Biochemist: The target is a HicB family protein, or possibly one domain of it: MKTFTFKAVVEKDDGKWVAYVAELRDKGGATWGDTREEAIRNLEEVIRLLLEDMEECGELNLFEEKLRKKGVKISLEPFISVTV

The starting binder is an antibody Fv: VH: QVQLQESGPGLVKPSETLSLTCTVSGGSITSLMYSWGWIRQPPGKGLEWIGSIYHDGITYYNPSLKSRVTISVDTSKNQFSLKMNSMTAADTAVYYCARESSGYKKNGNYEFTMPFDYWGQGTLVTVSS VL: QSALTQPPSVSGAPGQRVAISCTGSSANVSPRSIFHWYQQLPRTAPKLLIYGSSVRPSGVPDRFSGSQSGTSASLVITGLQPEDEADYFCQSTRLSTQITVFGTGTKVTVL

Backbone model:
Amino acid sequence: MKTFTFKAVVEKDDGKWVAYVAELRDKGGATWGDTREEAIRNLEEVIRLLLEDMEECGELNLFEEKLRKKGVKISLEPFISVTV
Amino acid sequence: QVQLQESGPGLVKPSETLSLTCTVSGGSITSLMYSWGWIRQPPGKGLEWIGSIYHDGITYYNPSLKSRVTISVDTSKNQFSLKMNSMTAADTAVYYCARESSGYKKNGNYEFTMPFDYWGQGTLVTVSS
Amino acid sequence: QSALTQPPSVSGAPGQRVAISCTGSSANVSPRSIFHWYQQLPRTAPKLLIYGSSVRPSGVPDRFSGSQSGTSASLVITGLQPEDEADYFCQSTRLSTQITVFGTGTKVTVL
């Protein structure tokens, strides 16, 4: 079990809130919500689904290497994904 | 309400390049809530996804078409475009542009989805010598 | 495989139930895949009918329902109406690749 920590971007967009992380932009890792908090919760779920799908298709290890090169933290200890 | 309209030539000669433009009105393409896709349908046949683009240029292509397709966006005109090289008779089809939406709330639960929720009317492109 | 498999046609009398299957392979779907359904009336653009495997957009009658089991999905039309005569397509997008695949299409005929 691995913990990924990303820096989230959360912006207001035409009455909704859009949330994304830069590291997943090339995989459609953006979402939205009616409130800032909802957008953040939705982003966490989207990231979880994307990472699980990468693991299923055998691409998670390559993605982990890209993240390490960009200084993203990957932990085998406390399993907390923090999106802000 | 958001509307999409395809424009471009209806006739293309074999081996030439198809160029189509989709104009978006009633909403902006500069949102990461949506991507913008091209889908085609040969007469009497099924739908084939060509590719999709976000306004910041991130693009996804059907692997079987990728070598000859380019999708681009012009945010100042609220438009996105399709270029397809080396056209053949097999490329004769109705070409649709469509908006792809991410994320929908369902009964207090969020579900990540990517449906095409708005479609253009389609434009027939015939490849004929 | 570049397409999800659907039966070419199904038929039913008005008021009857028809079901349309949509089956993926490991090449184009994963256990995380979610299916969408589109209705295409003659000479018109496709219209979103079901998304998220089972959710009806506003304006879609409740006689249309969708479900998913693994890498397969099903669309059911109960109380079949003459206006339901159309082509129906499923769609799935692989999350990690963002590659979208449509089904082969099913023509529904109302007898």

What does the site look like?

Structural biologist: It spans strands carrying V18, Y20 and W32, a loop from R25 to A30, and a helical surface where V46 and L49 lie near the acidic E52, D53 and E56. Target residues go unprefixed, H: and L: mark the binder's heavy and light chains, and numbering is sequential along each chain. All structures and outcomes here come from computer prediction, not laboratory measurement.

Biochemist: Call the best design so far the template, and compare each candidate with it. What is the predicted effect of H:M33R on binding?

Structural biologist: Improvement. In CDR-H1, methionine rests against K16, V18 and W32. Arginine's long stem keeps those contacts, while its charged tip adds salt bridges to D13 and D14, which probably explains the gain. This becomes the template.

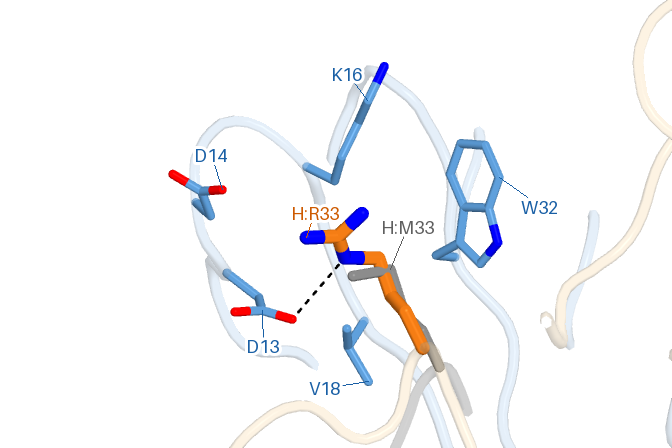
H:M33R near D13, D14 and W32, with the old side chain gray, the new one orange and target residues blue. Here and below, any dashes link polar atoms that lie close in one sampled model; the text follows the consensus of the predictions, so the two can differ.

Biochemist: Is binding expected to get worse or better with H:L32Y/L:S96F?

Structural biologist: Worse, most likely. In CDR-L3, phenylalanine reaches C57 and E59 but cannot make serine's side-chain hydrogen bond to D53. In CDR-H1, tyrosine trades V18 for R25, and neighboring H:R33 loses its bridge to D13. Either swap could be responsible.

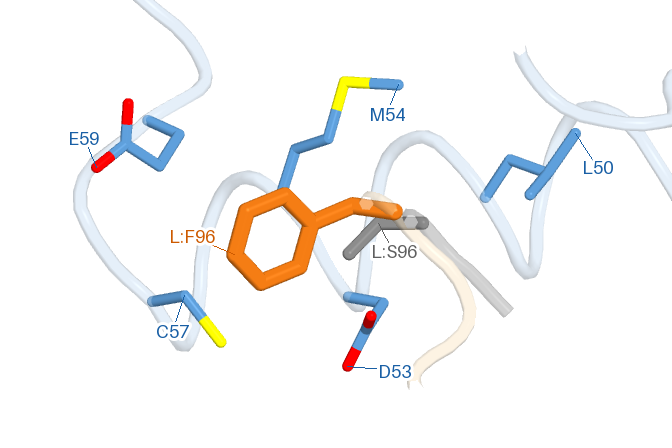
L:S96F with D53, M54, C57 and E59.

Biochemist: Would H:Y60R/L:S96H strengthen the modelled grip?

Structural biologist: Yes, it strengthens predicted binding. Histidine keeps the hydrogen bond to D53, adds one to E59 and touches C57, so a polar ring seems to suit this acidic spot. In CDR-H2, arginine gives up tyrosine's hydrogen bonds to the R25 and G28 backbone and finds no lasting partner. The contacts point to histidine, though neither swap is isolated. Both enter the template.

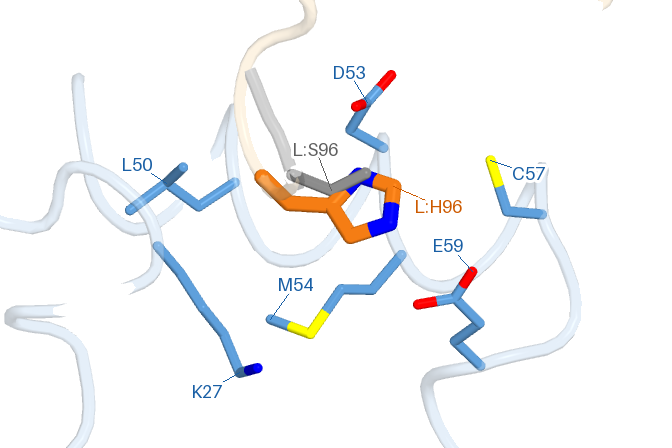
L:S96H with D53, M54, C57 and E59.

Biochemist: What is the forecast for H:L32I/H:Y110L?

Structural biologist: Decline. Isoleucine touches V18, Y20 and R25 just as leucine does. In CDR-H3, H:L110 meets N42, E45 and V46, where tyrosine meets L49. Across the interface, L:R32 changes its salt-bridge partner from D53 to E52. None of this clearly explains the loss.

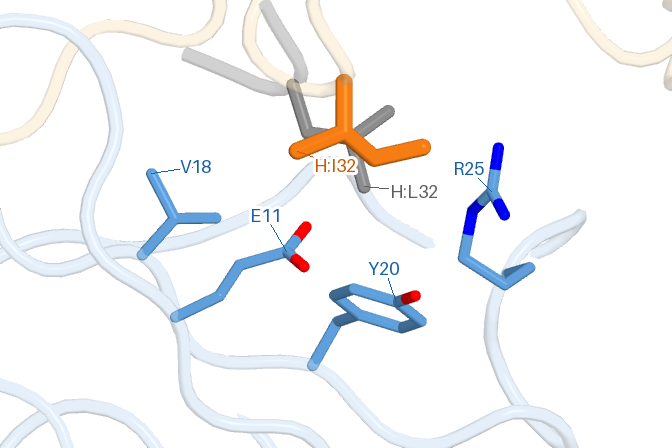
H:L32I with V18, Y20 and R25.

Biochemist: Which way does predicted binding move with H:R60F/H:F112Y?

Structural biologist: Toward stronger. H:F60 lies against D26, K27 and G28, restoring a ring where arginine has no steady contact. In CDR-H3, H:Y112 keeps the V46 contact, and its hydroxyl bonds to the G29 backbone. Both plausibly help hold the target's loop, and both are carried forward.

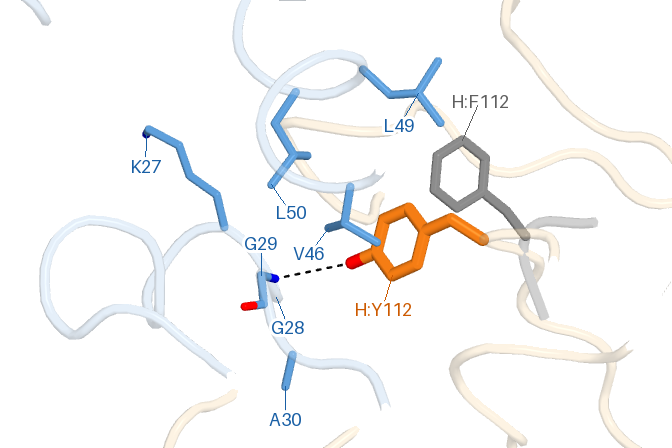
H:F112Y with G29, V46 and L49.

Biochemist: Would H:L32S/H:S102R tighten the computed grip?

Structural biologist: No, predicted binding is far weaker. Leucine spans V18, Y20 and R25, whereas little serine reaches only V18. In CDR-H3, H:R102 makes a backbone hydrogen bond to W32, which the original serine merely grazes. Uncovering the patch around Y20 is a plausible cost, but arginine may contribute too.

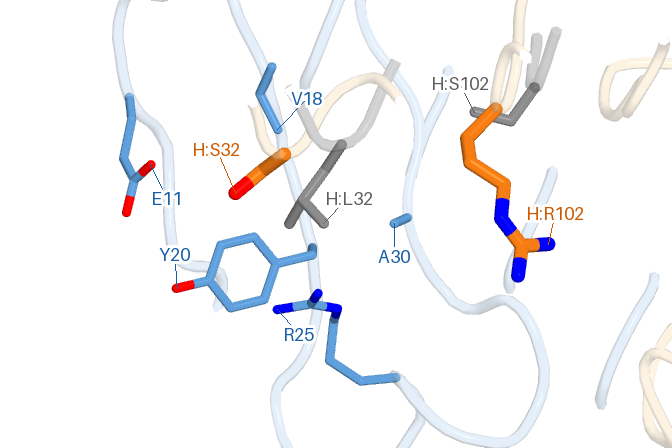
H:L32S/H:S102R with V18, Y20, R25 and A30.

Biochemist: Briefly, what is predicted for H:L32A/L:L95T?

Structural biologist: A steep decline. Alanine also keeps only V18. In CDR-L3, threonine adds L49 and L50 to leucine's contact with D53. Two poor candidates now share a shortened H:32, suggesting that this position needs nonpolar bulk, although each carries another swap.

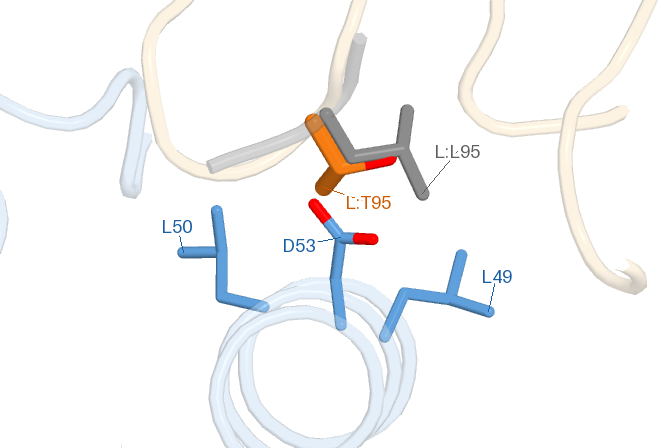
L:L95T with L49, L50 and D53.

Biochemist: Does H:S102I/H:K106V make modelled binding worse or better?

Structural biologist: Better, most likely. Both sit in CDR-H3. H:I102 gains a backbone hydrogen bond to W32, while H:106 has no steady contact before or after. Elsewhere, H:K105 bridges to E38, H:L32 reaches A30 and H:Y112 reaches L49. The branched side chains may settle the loop's shape; the backbone bond alone is an unconvincing explanation, since arginine makes it too. The template takes both swaps.

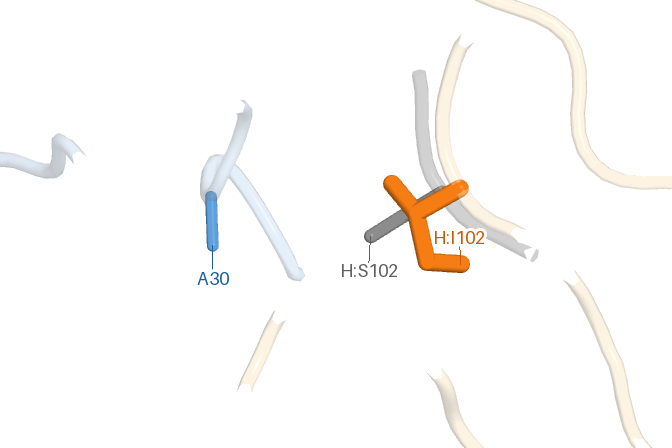
H:S102I beside A30.

Biochemist: Would H:E100R/H:Y104S strengthen the predicted hold?

Structural biologist: No, it weakens it. Within CDR-H3, neither residue at H:100 engages the target. H:S104 hydrogen-bonds to N42 and the W32 backbone, where tyrosine has no stable contact. But H:L32 loses R25 and A30, and H:F60 loses K27, so the new bonds may come with a less favorable seating.

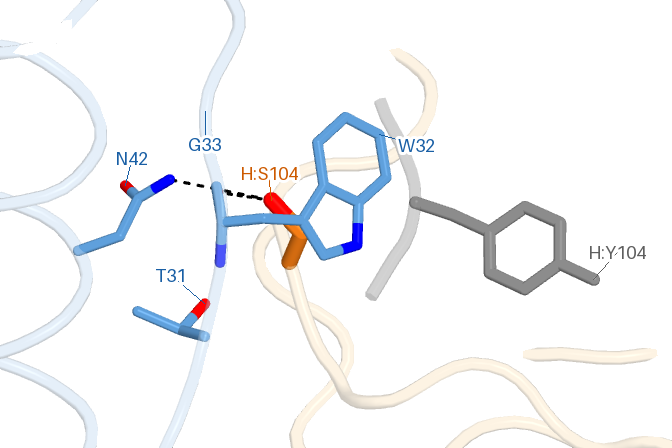
H:Y104S with T31, W32 and N42, the old binder overlaid on the new pose.

Biochemist: What change in binding is expected from H:H55Y/L:I99V?

Structural biologist: None. These positions, in CDR-H2 and CDR-L3, make no lasting target contact with either the old or the new side chains. The template stays.

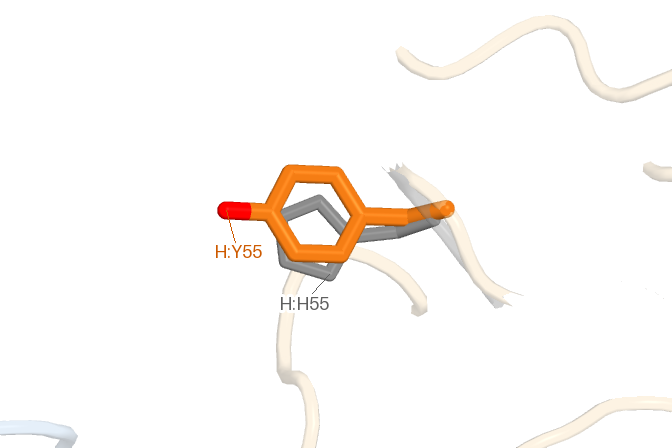
H:H55Y, with no target residue near enough to draw.

Biochemist: Is H:Y104S on its own predicted to bind worse or better?

Structural biologist: Worse, most likely. Serine again bonds to N42 and W32, and H:I102 gains contacts with A30, T31 and W32, yet H:L32 comes away from V18, R25 and A30. This swap is therefore enough to cause a decline. Tyrosine may support a loop shape that keeps CDR-H1 seated, even without holding the target itself.

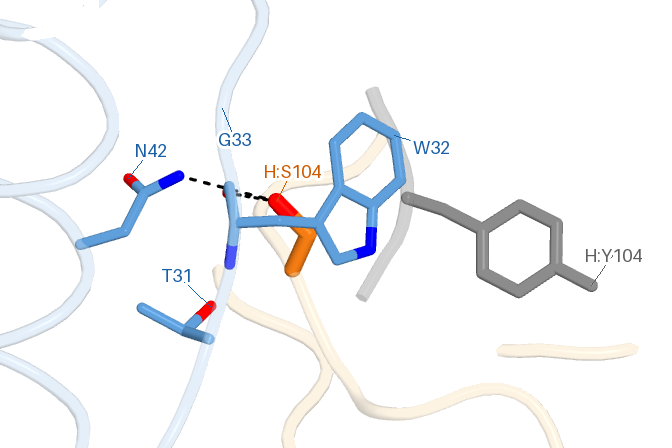
H:Y104S with T31, W32 and N42, the old binder superimposed on the new pose.

Biochemist: Would L:R32Y/L:L95W firm up the modelled grip?

Structural biologist: No, it weakens greatly. In CDR-L1, tyrosine still lies against E52, D53 and E56 but lacks arginine's salt bridges to E52 and E56. Tryptophan spreads over V46, L49 and L50 while losing leucine's backbone bond to D53. Lost polar contacts or excess bulk against the helix could be the cause.

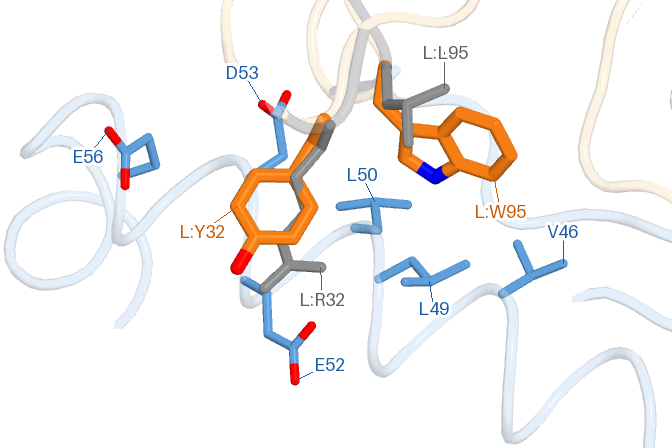
L:R32Y/L:L95W with V46, L49, E52, D53 and E56.

Biochemist: And the predicted change for L:R32H alone?

Structural biologist: None. Histidine replaces the salt bridges with a hydrogen bond to E52 and a contact with L49, while L:P31 picks up E56. The bridges thus seem dispensable, so their loss probably does not account for the previous result by itself. The template keeps arginine.

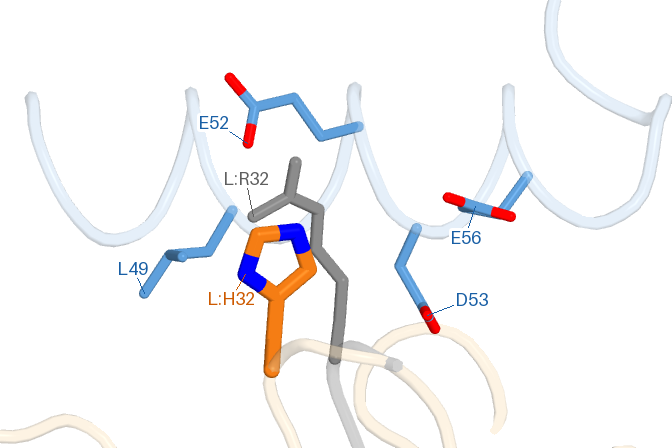
L:R32H with L49, E52, D53 and E56.

Biochemist: Does H:R33I/H:Y54N leave computed binding worse or better?

Structural biologist: Much worse, most likely. Isoleucine keeps K16 and W32 but loses V18 and the D13 salt bridge. H:54, in CDR-H2, only brushes the target as either residue. H:L32 also shifts toward D13, leaving Y20, R25 and A30. That fits arginine anchoring CDR-H1, though the asparagine swap may share the blame.

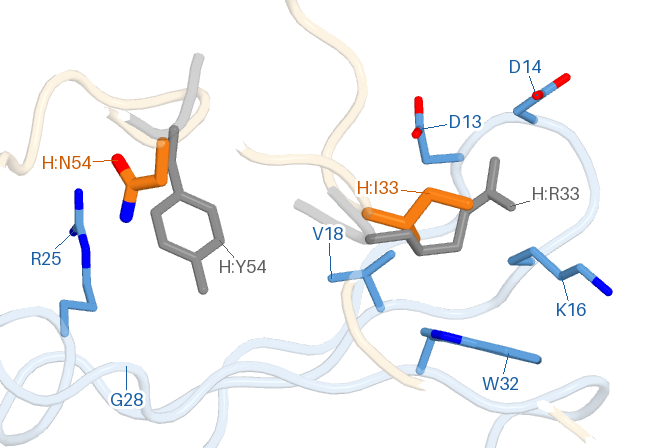
H:R33I/H:Y54N with D13, V18, R25 and W32.

Biochemist: Would H:I58L/H:Y112V strengthen predicted binding?

Structural biologist: No, it weakens it. In CDR-H2, leucine keeps isoleucine's R25 contact and adds D26. H:V112 still touches V46 but falls short of L49, and both H:L32 and H:F60 lose contacts. A ring at H:112 may fill the space beside the helix better.

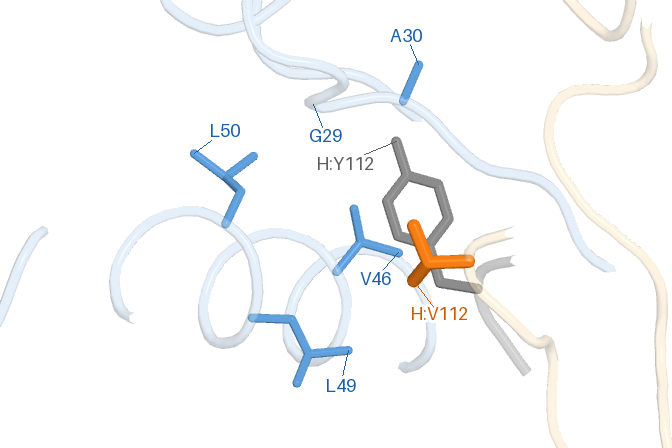
H:Y112V with G29, V46 and L49.

Biochemist: What is the short forecast for H:D56I/H:F60L?

Structural biologist: A large decline. Both CDR-H2 swaps let go of the target's loop. Isoleucine cannot replace aspartate's salt bridge to R25, and leucine just skims D26, where phenylalanine covers D26 through G28. H:L32 loses most of its patch as well. The shares of the two swaps cannot be separated.

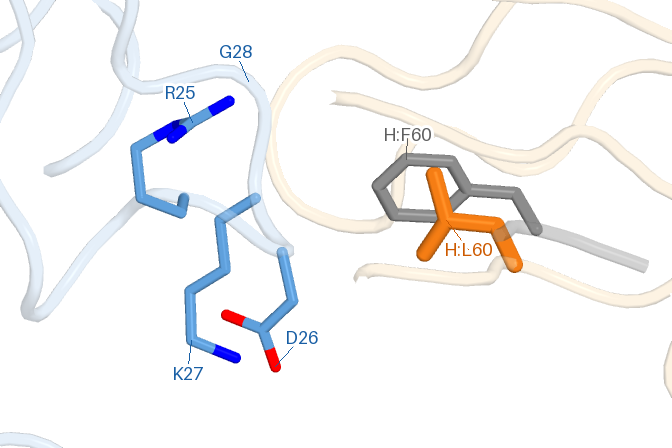
H:F60L with D26, K27 and G28.

Biochemist: Is H:L32F/L:P31R expected to bind worse or better?

Structural biologist: Worse, most likely. Phenylalanine keeps V18, Y20, R25 and A30, but H:R33 loses its D13 bridge, as it does with tyrosine next door. In CDR-L1, arginine adds a backbone bond to E56, which proline only grazes. A ring at H:32 may disturb its neighbor, or removing proline may loosen CDR-L1.

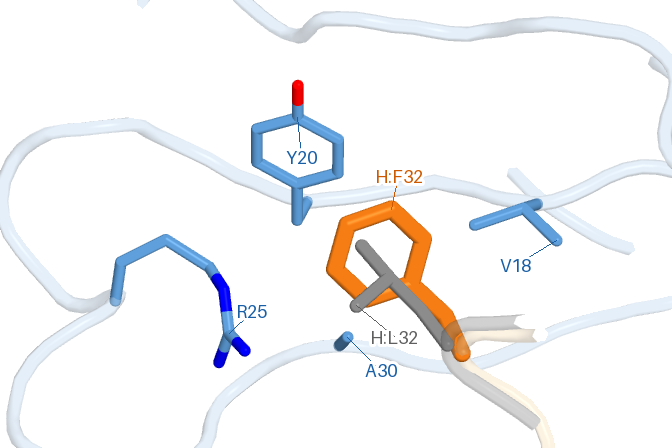
H:L32F with V18, Y20, R25 and A30.

Biochemist: Would H:L32D/H:D56S strengthen the modelled hold?

Structural biologist: No, it is far weaker. H:S56 drops the R25 salt bridge. H:D32 makes its own bridge to R25, but abandons Y20 and A30 and sits near the like-charged E11, while H:R33 loses its bridge to D13. Moving the acid onto this largely nonpolar patch appears a poor exchange.

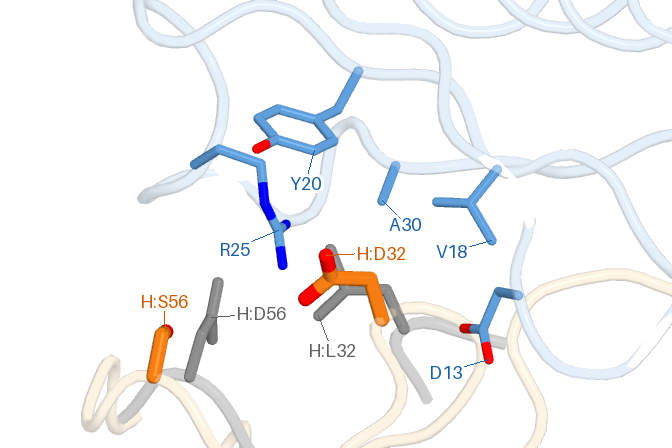
H:L32D/H:D56S with D13, V18, Y20 and R25.

Biochemist: Which design comes out best overall?

Structural biologist: The template carrying H:M33R/H:Y60F/H:S102I/H:K106V/H:F112Y/L:S96H. It is predicted to bind far better than the start, with a confidently modelled interface: VH: QVQLQESGPGLVKPSETLSLTCTVSGGSITSLRYSWGWIRQPPGKGLEWIGSIYHDGITFYNPSLKSRVTISVDTSKNQFSLKMNSMTAADTAVYYCARESIGYKVNGNYEYTMPFDYWGQGTLVTVSS VL: QSALTQPPSVSGAPGQRVAISCTGSSANVSPRSIFHWYQQLPRTAPKLLIYGSSVRPSGVPDRFSGSQSGTSASLVITGLQPEDEADYFCQSTRLHTQITVFGTGTKVTVL

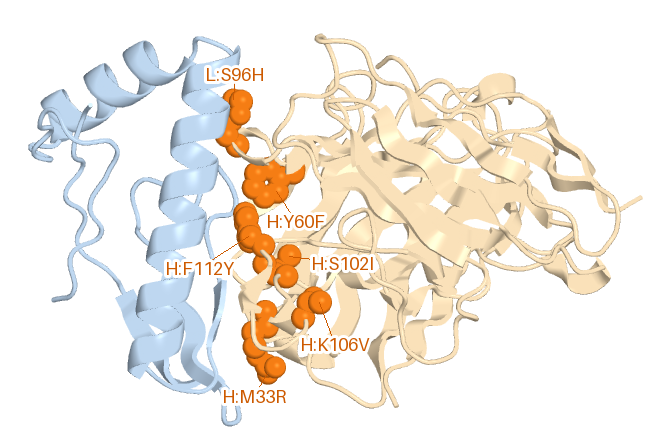
The final complex, with the target pale blue, the binder pale orange and side chains that differ from the start as orange spheres.

Biochemist: So what does this target want from a binder?

Structural biologist: On the strands, the predictions favor a long, positive side chain at H:33, lying across V18 and W32 and reaching D13. That is the one gain traced to a single swap. Beside it, they favor leucine at H:32 covering V18, Y20, R25 and A30. Every replacement fares worse, though always with a second swap.

At the target's loop, they favor an acid at H:56 for R25 and an aromatic ring at H:60 along D26 to G28. In CDR-H3, the preferred arrangement has H:I102 and H:G103 bonding to W32 through their backbone, H:K105 pairing with D34 and E38, H:Y110 bonding to T31 and H:Y112 against V46 and L49. The acidic helical surface suits hydrogen-bond donors: histidine at L:96 for D53 and E59, and arginine or histidine at L:32 for E52.

The predictions argue against small or acidic residues at H:32, giving up the charges at H:33 or H:56, and putting bulky aromatics at L:32 and L:95 together. They also disfavor serine at H:104, where new hydrogen bonds come with lost contacts elsewhere and weaker predicted binding.